The target was large ribosomal subunit protein bL21 from Thermus thermophilus.

Target sequence: MFAIVKTGGKQYRVEPGLKLRVEKLDAEPGATVELPVLLLGGEKTVVGTPVVEGASVVAEVLGHGRGKKILVSKFKAKVQYRRKKGHRQPYTELLIKEIRG

Starting minibinder: GDDEEREELIDRAFDTIIEALDLLQKGKFKKASLRKRLIRLIKKLVKAIENGESEEAIEEIIAEMEAVIAAA

Predicted structure:
Amino acid sequence: MFAIVKTGGKQYRVEPGLKLRVEKLDAEPGATVELPVLLLGGEKTVVGTPVVEGASVVAEVLGHGRGKKILVSKFKAKVQYRRKKGHRQPYTELLIKEIRG
Amino acid sequence: GDDEEREELIDRAFDTIIEALDLLQKGKFKKASLRKRLIRLIKKLVKAIENGESEEAIEEIIAEMEAVIAAA
């Protein structure tokens, strides 16, 4: 059984036991969150229009972090203005616990 | 091998499903028939993967979905 969920404007294929990084959520480590389901896969496939009503994915917040700066020094002399800022994207790591639906 | 090629095809299939779901959420369809067809194709693709249908069958469904997405 799997689901496709939406969080932070992005979609993820998930199943119980998966760890994944998503756009940062405003929740404490150890908290439980429920994610809306766009598609529920199993014996029957249910497609949301826009979401699958009555379904959710339960996940535990494992923690938060920020992506690492990427230094590109060896091959691209021209990317100064677009990549120099060293953006680190905040993320939340989730453990997928259960697919309800 | 063949297992790696199949995994890549299945990843492509789910990328296409995610694109289709994004369209369904935005609701921007020129025709209601395209929306209905896209939903049917999503279900068909998931079932083909679960039933272990041939890569050729899966590729054909992906192509049909891509055509509907482009026409939307």

Nothing here was measured in a lab: all structures and effects on binding were computed.

The first design swapped R35Q in the binder's second helix, and predicted affinity held level. Arginine had rested against target T49, which glutamine only grazed. Binder D15 and I18 picked up contacts with target F75, but these brought no net benefit, so the starting sequence remained the working design.

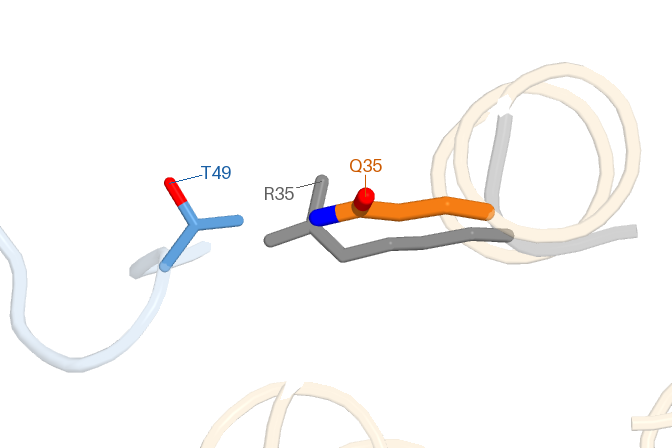
R35Q beside target T49, with the old side chain in gray, the new one in orange and the target in blue. Throughout, dashed lines are the polar contacts of just the one model drawn; the text goes by what most predictions agree on, which may be fewer bonds.

D2P, at the beginning of helix 1, ranked slightly better. Neither residue made lasting contact with the target, so the interface did not explain the gain. Proline often suits the first turn of a helix, which may have helped. P2 was carried forward.

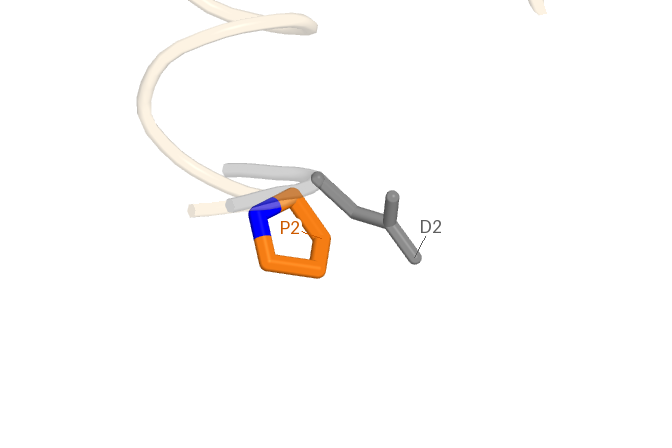
D2P, with the old binder laid onto the new pose and no target residue near enough to draw.

With D11Y in helix 1, the ranking hardly moved. Aspartate had formed a salt bridge with target R13, whereas tyrosine only brushed it. That suggested the bridge was dispensable, as charge pairs competing with water often are. D11 stayed.

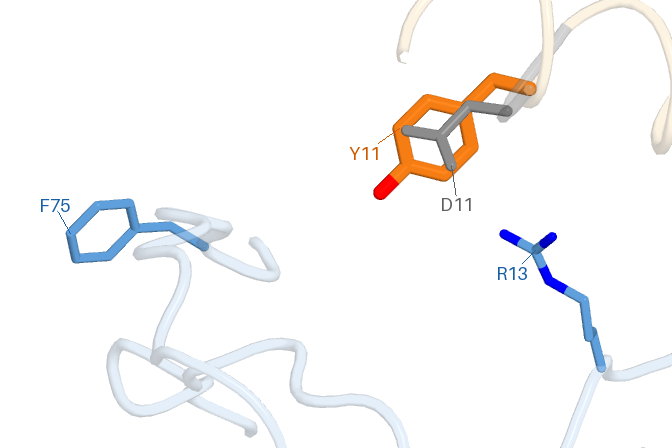
D11Y with target R13 and F75.

Combining E7I, D22Y, R35S and I42Y made predicted affinity fall sharply. The binder could not be placed reliably, so there were no new contacts to interpret. Beforehand, binder I42 had packed against target V47, binder D22 and R35 had skimmed target Q11 and T49, and binder E7 had no steady partner. A bulky tyrosine at 42 may have spoiled a close hydrophobic fit, but no swap could be blamed individually. All were dropped.

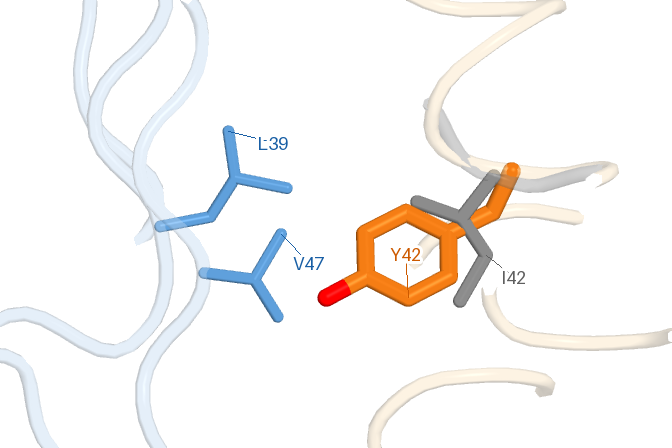
I42Y with target L39 and V47, the old binder laid onto the new pose.

A design carrying E7V, F14D, R35S and K43V ranked far worse. F14, in helix 1, had lain against target F2 and R13; aspartate formed a salt bridge with R13 but gave up that packing. Valine at 43 kept target T45 and lost V47, while binder V7 and S35 had no steady contacts. Binder D11 also lost its bridge to target R13, and binder I18 came off target I4. Putting a charge in place of a ring beside a hydrophobic patch was a plausible cause, though F14D was not tested alone. The set was discarded.

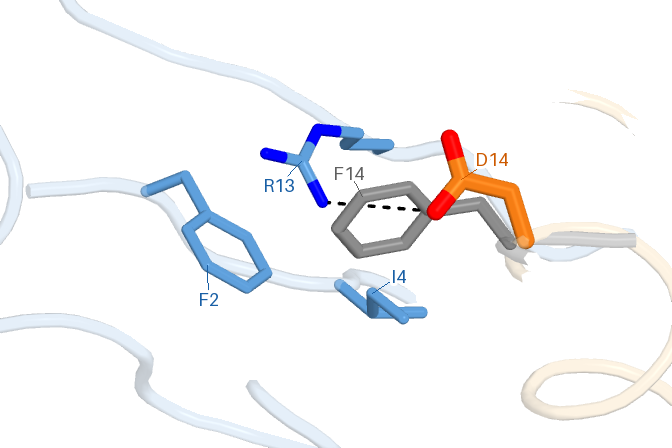
F14D with target F2, I4 and R13.

Predicted affinity rose with I18F in helix 1. Isoleucine had packed against target I4 and Q11. Phenylalanine kept both, reached target Y12 and made a hydrogen bond from its own backbone to Q11, although binder L21 lost touch with target L39. The gain could have come from the larger side chain or from the way the helix now sat against Q11. F18 joined the working design.

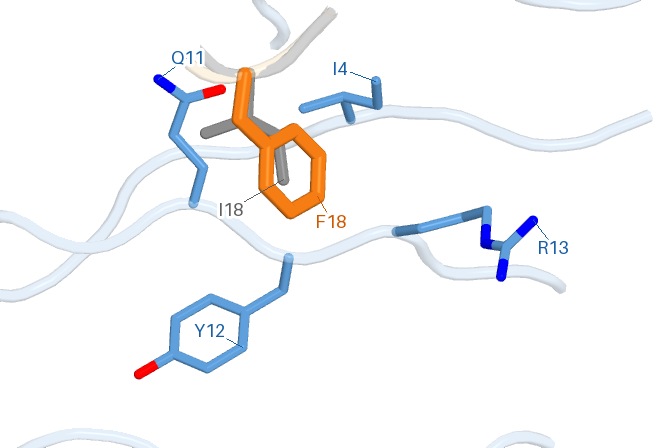
I18F with target I4, Q11, Y12 and R13, the old binder laid onto the new pose.

Q25E, near the end of helix 1, ranked about the same. Glutamine had hydrogen-bonded to target K6 and leaned on target K6, L38 and P50. Glutamate made a salt bridge with K6 but kept only the P50 packing. Binder K26 also came close to the like-charged target K6, and binder L21 lost target L38, so gains and losses may have cancelled. The swap was not adopted.

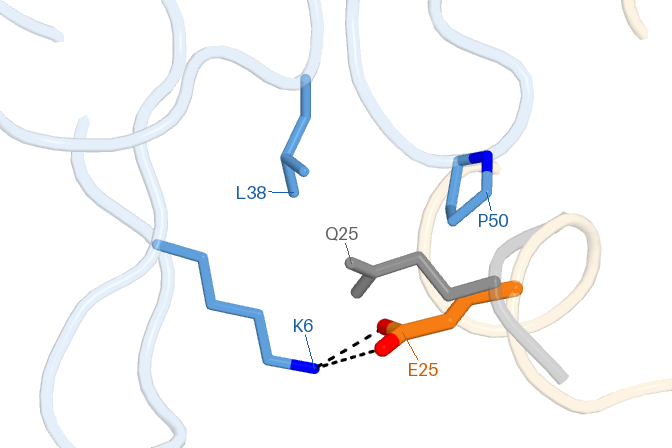
Q25E with target K6, L38 and P50.

Swapping F18Q left predicted affinity essentially unchanged. Glutamine lost target Y12 but kept the packing with target I4 and Q11 and the backbone hydrogen bond, while binder L21 regained target L39. An aromatic ring therefore seemed unnecessary, and the bond to Q11, absent with isoleucine, looked the likelier source of the earlier gain. F18 was retained.

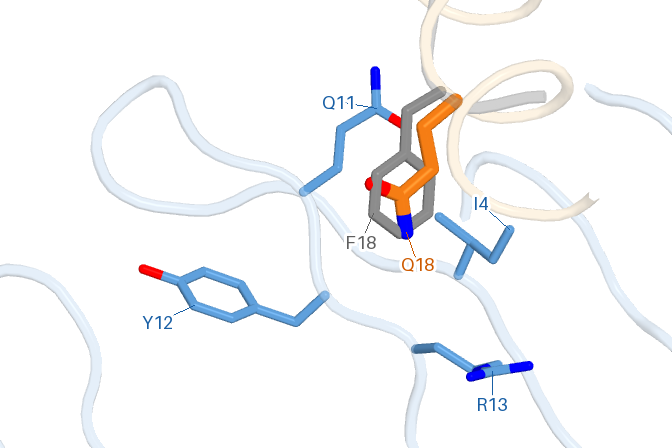
F18Q with target I4, Q11, Y12 and R13.

F18Y tied with the working design. Tyrosine likewise lost target Y12 while preserving the contacts with target I4 and Q11, including the backbone bond. Binder E4 and E7 gained contacts with target K74, and binder Q25 stopped packing against target K6, to no overall effect. Phenylalanine stayed.

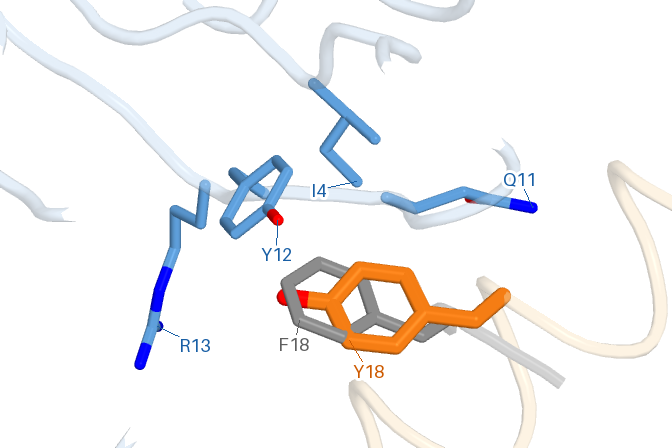
F18Y with target I4, Q11, Y12 and R13.

E50A, in helix 2, made no real difference to the ranking. Glutamate had only skirted target F2, G41 and G42, so presumably little was lost when alanine fell short of them. Contacts appeared elsewhere with target K74, F75 and K78, but once again touching that stretch brought no improvement. The swap was left out.

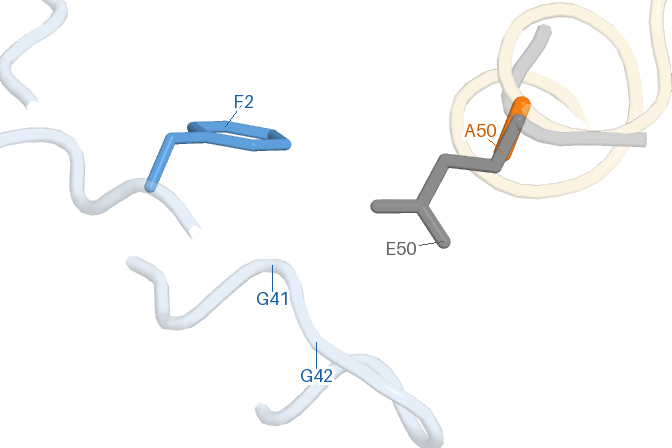
E50A with target F2, G41 and G42.

Together, I10V, Q25E, E50Q and A72Q raised predicted affinity slightly. Binder Q50 now hydrogen-bonded to the backbone of target G41 and G42; unlike glutamate, its amide can donate to backbone carbonyls. Binder E25 again formed a salt bridge with target K6 and rested on P50. Position 10 still only grazed target R13, and position 72 had no steady contact. The new backbone bonds were an appealing explanation, since Q25E alone had been neutral, but E50Q was not isolated. All four swaps entered the working design.

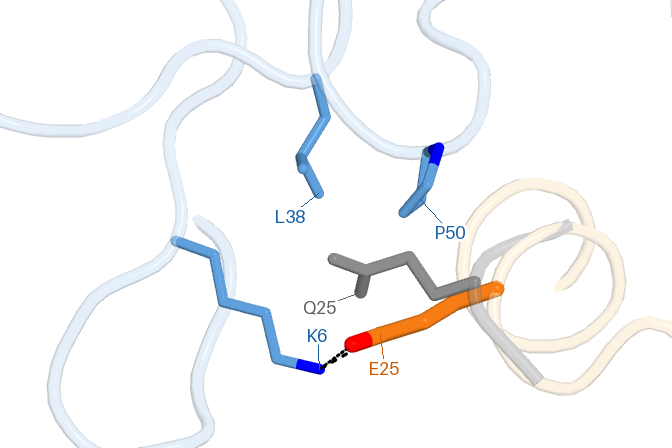
Q25E with target K6, L38 and P50.

K43Y, in helix 2, ranked worse. Lysine had stretched across target T45 and V47, while tyrosine held only T45. Binder V46 gained target L39, and binder Q50 traded its bond to target G41 for one to T45. Lysine's long, flexible hydrocarbon stem probably suited this strand better than a rigid ring, which agreed with valine also having lost V47. K43 was kept.

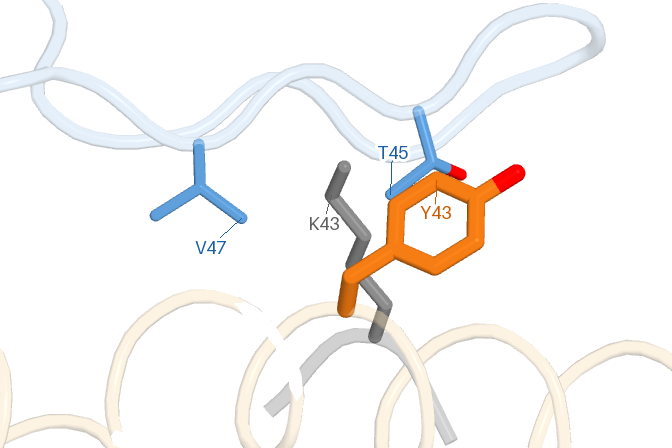
K43Y with target T45 and V47.

After V46L in helix 2, predicted affinity stayed about where it was. Leucine kept valine's contacts with target F2 and T45 and added target L39, which binder L21 also reached. However, binder D11 lost its bridge to target R13, and binder Q50 lost its bond to target G41. These losses may have offset the extra packing, and V46 remained.

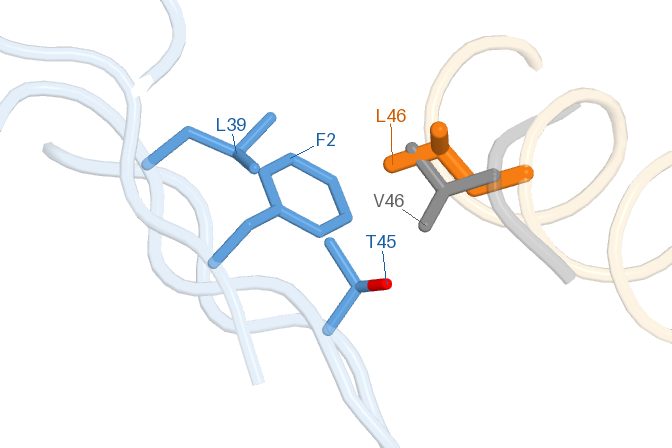
V46L with target F2, L39 and T45.

The combination of F18W, R35K, V46S and Q50Y ranked far worse. Tryptophan preserved the contacts at 18, and lysine at 35 gave up only a glancing touch on target T49. Serine at 46 hydrogen-bonded to target T45 but lost F2, while tyrosine at 50 replaced the backbone bonds with packing against target G42 and E43. Those two swaps were the likelier culprits, though their effects could not be separated. New contacts with target K74 and K78 did not rescue the design, and it was set aside.

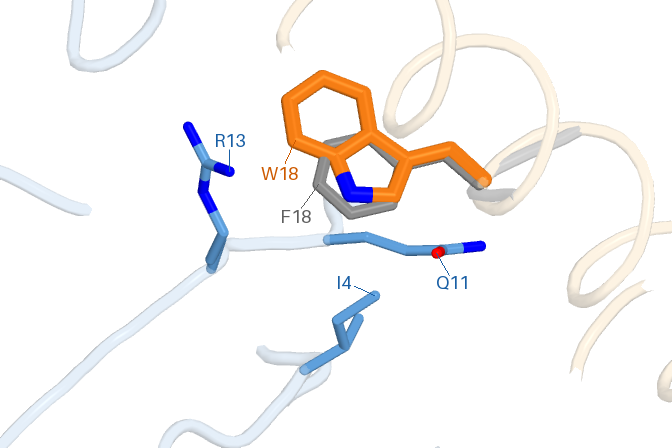
F18W with target I4, Q11 and R13, the old binder laid onto the new pose.

With F18Y, R35Q, Q50M and E56A, predicted affinity was roughly flat. Binder Y18 added a hydrogen bond to the backbone of target R13, while binder D11 lost its salt bridge. Methionine at 50 exchanged the backbone bonds for packing on target F2 and G42, suggesting those bonds were replaceable. Position 35 still just brushed target T49, and position 56, in helix 3, stayed out of the interface. The working design was unchanged.

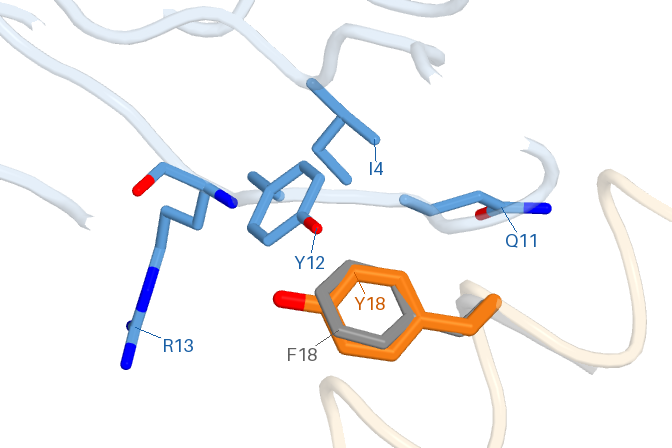
F18Y with target I4, Q11, Y12 and R13.

A design with F18Y, E25Q, R35E and K47R ranked level with the working design. Binder Y18 again bonded to the backbone of target R13, and binder Q25 went back to hydrogen-bonding target K6 and touching L38 as well as P50. Binder E35 and R47 had no steady partners. The bridge from binder D11 to target R13 and the bond from binder Q50 to target G42 were lost, perhaps balancing the additions. None of these swaps was kept.

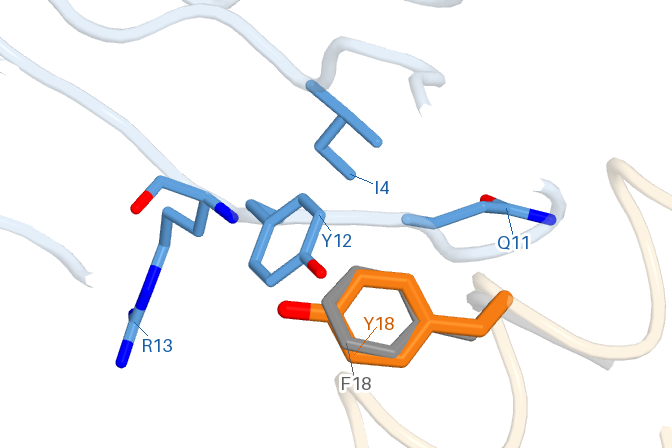
F18Y beside target I4, Q11, Y12 and R13.

The best design overall carried D2P, I10V, I18F, Q25E, E50Q and A72Q. It ranked far better than the start, and its interface was predicted with confidence.

Final sequence: GPDEEREELVDRAFDTIFEALDLLEKGKFKKASLRKRLIRLIKKLVKAIQNGESEEAIEEIIAEMEAVIAAQ

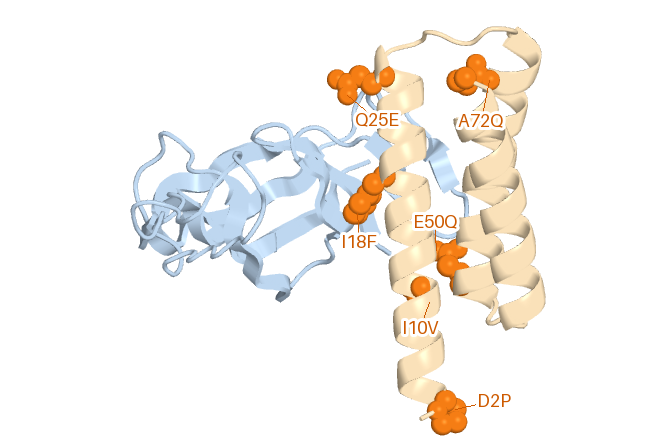
The final complex, with the target in pale blue, the binder in pale orange and side chains that differ from the start as orange spheres.

The predictions favored a hydrophobic face, spread over two helices, lying on the target's strands. In helix 1, binder F14 covered target F2, I4 and R13, and binder L21 met target I4 and L38. Position 18 did best with a residue that packed on target I4 and Q11 while allowing the backbone bond to Q11, and phenylalanine, tyrosine and glutamine served about equally. In helix 2, binder I39 and I42 sat on target V47, the long K43 spanned target T45 and V47, and valine or leucine at 46 covered target F2 and T45.

The polar contacts were more forgiving. Glutamate or glutamine at 25 could partner target K6. Glutamine at 50 bonded to the backbone of target G41 and G42, though methionine was tolerated alongside other swaps, and binder D11 and R35 could each be replaced. The predictions argued against tyrosine at 43 and offered no reward for reaching target K74, F75 or K78. More tentatively, since these appeared only in combinations, they disfavored a charge at 14, a bulky ring at 42 or 50, and a small polar residue at 46.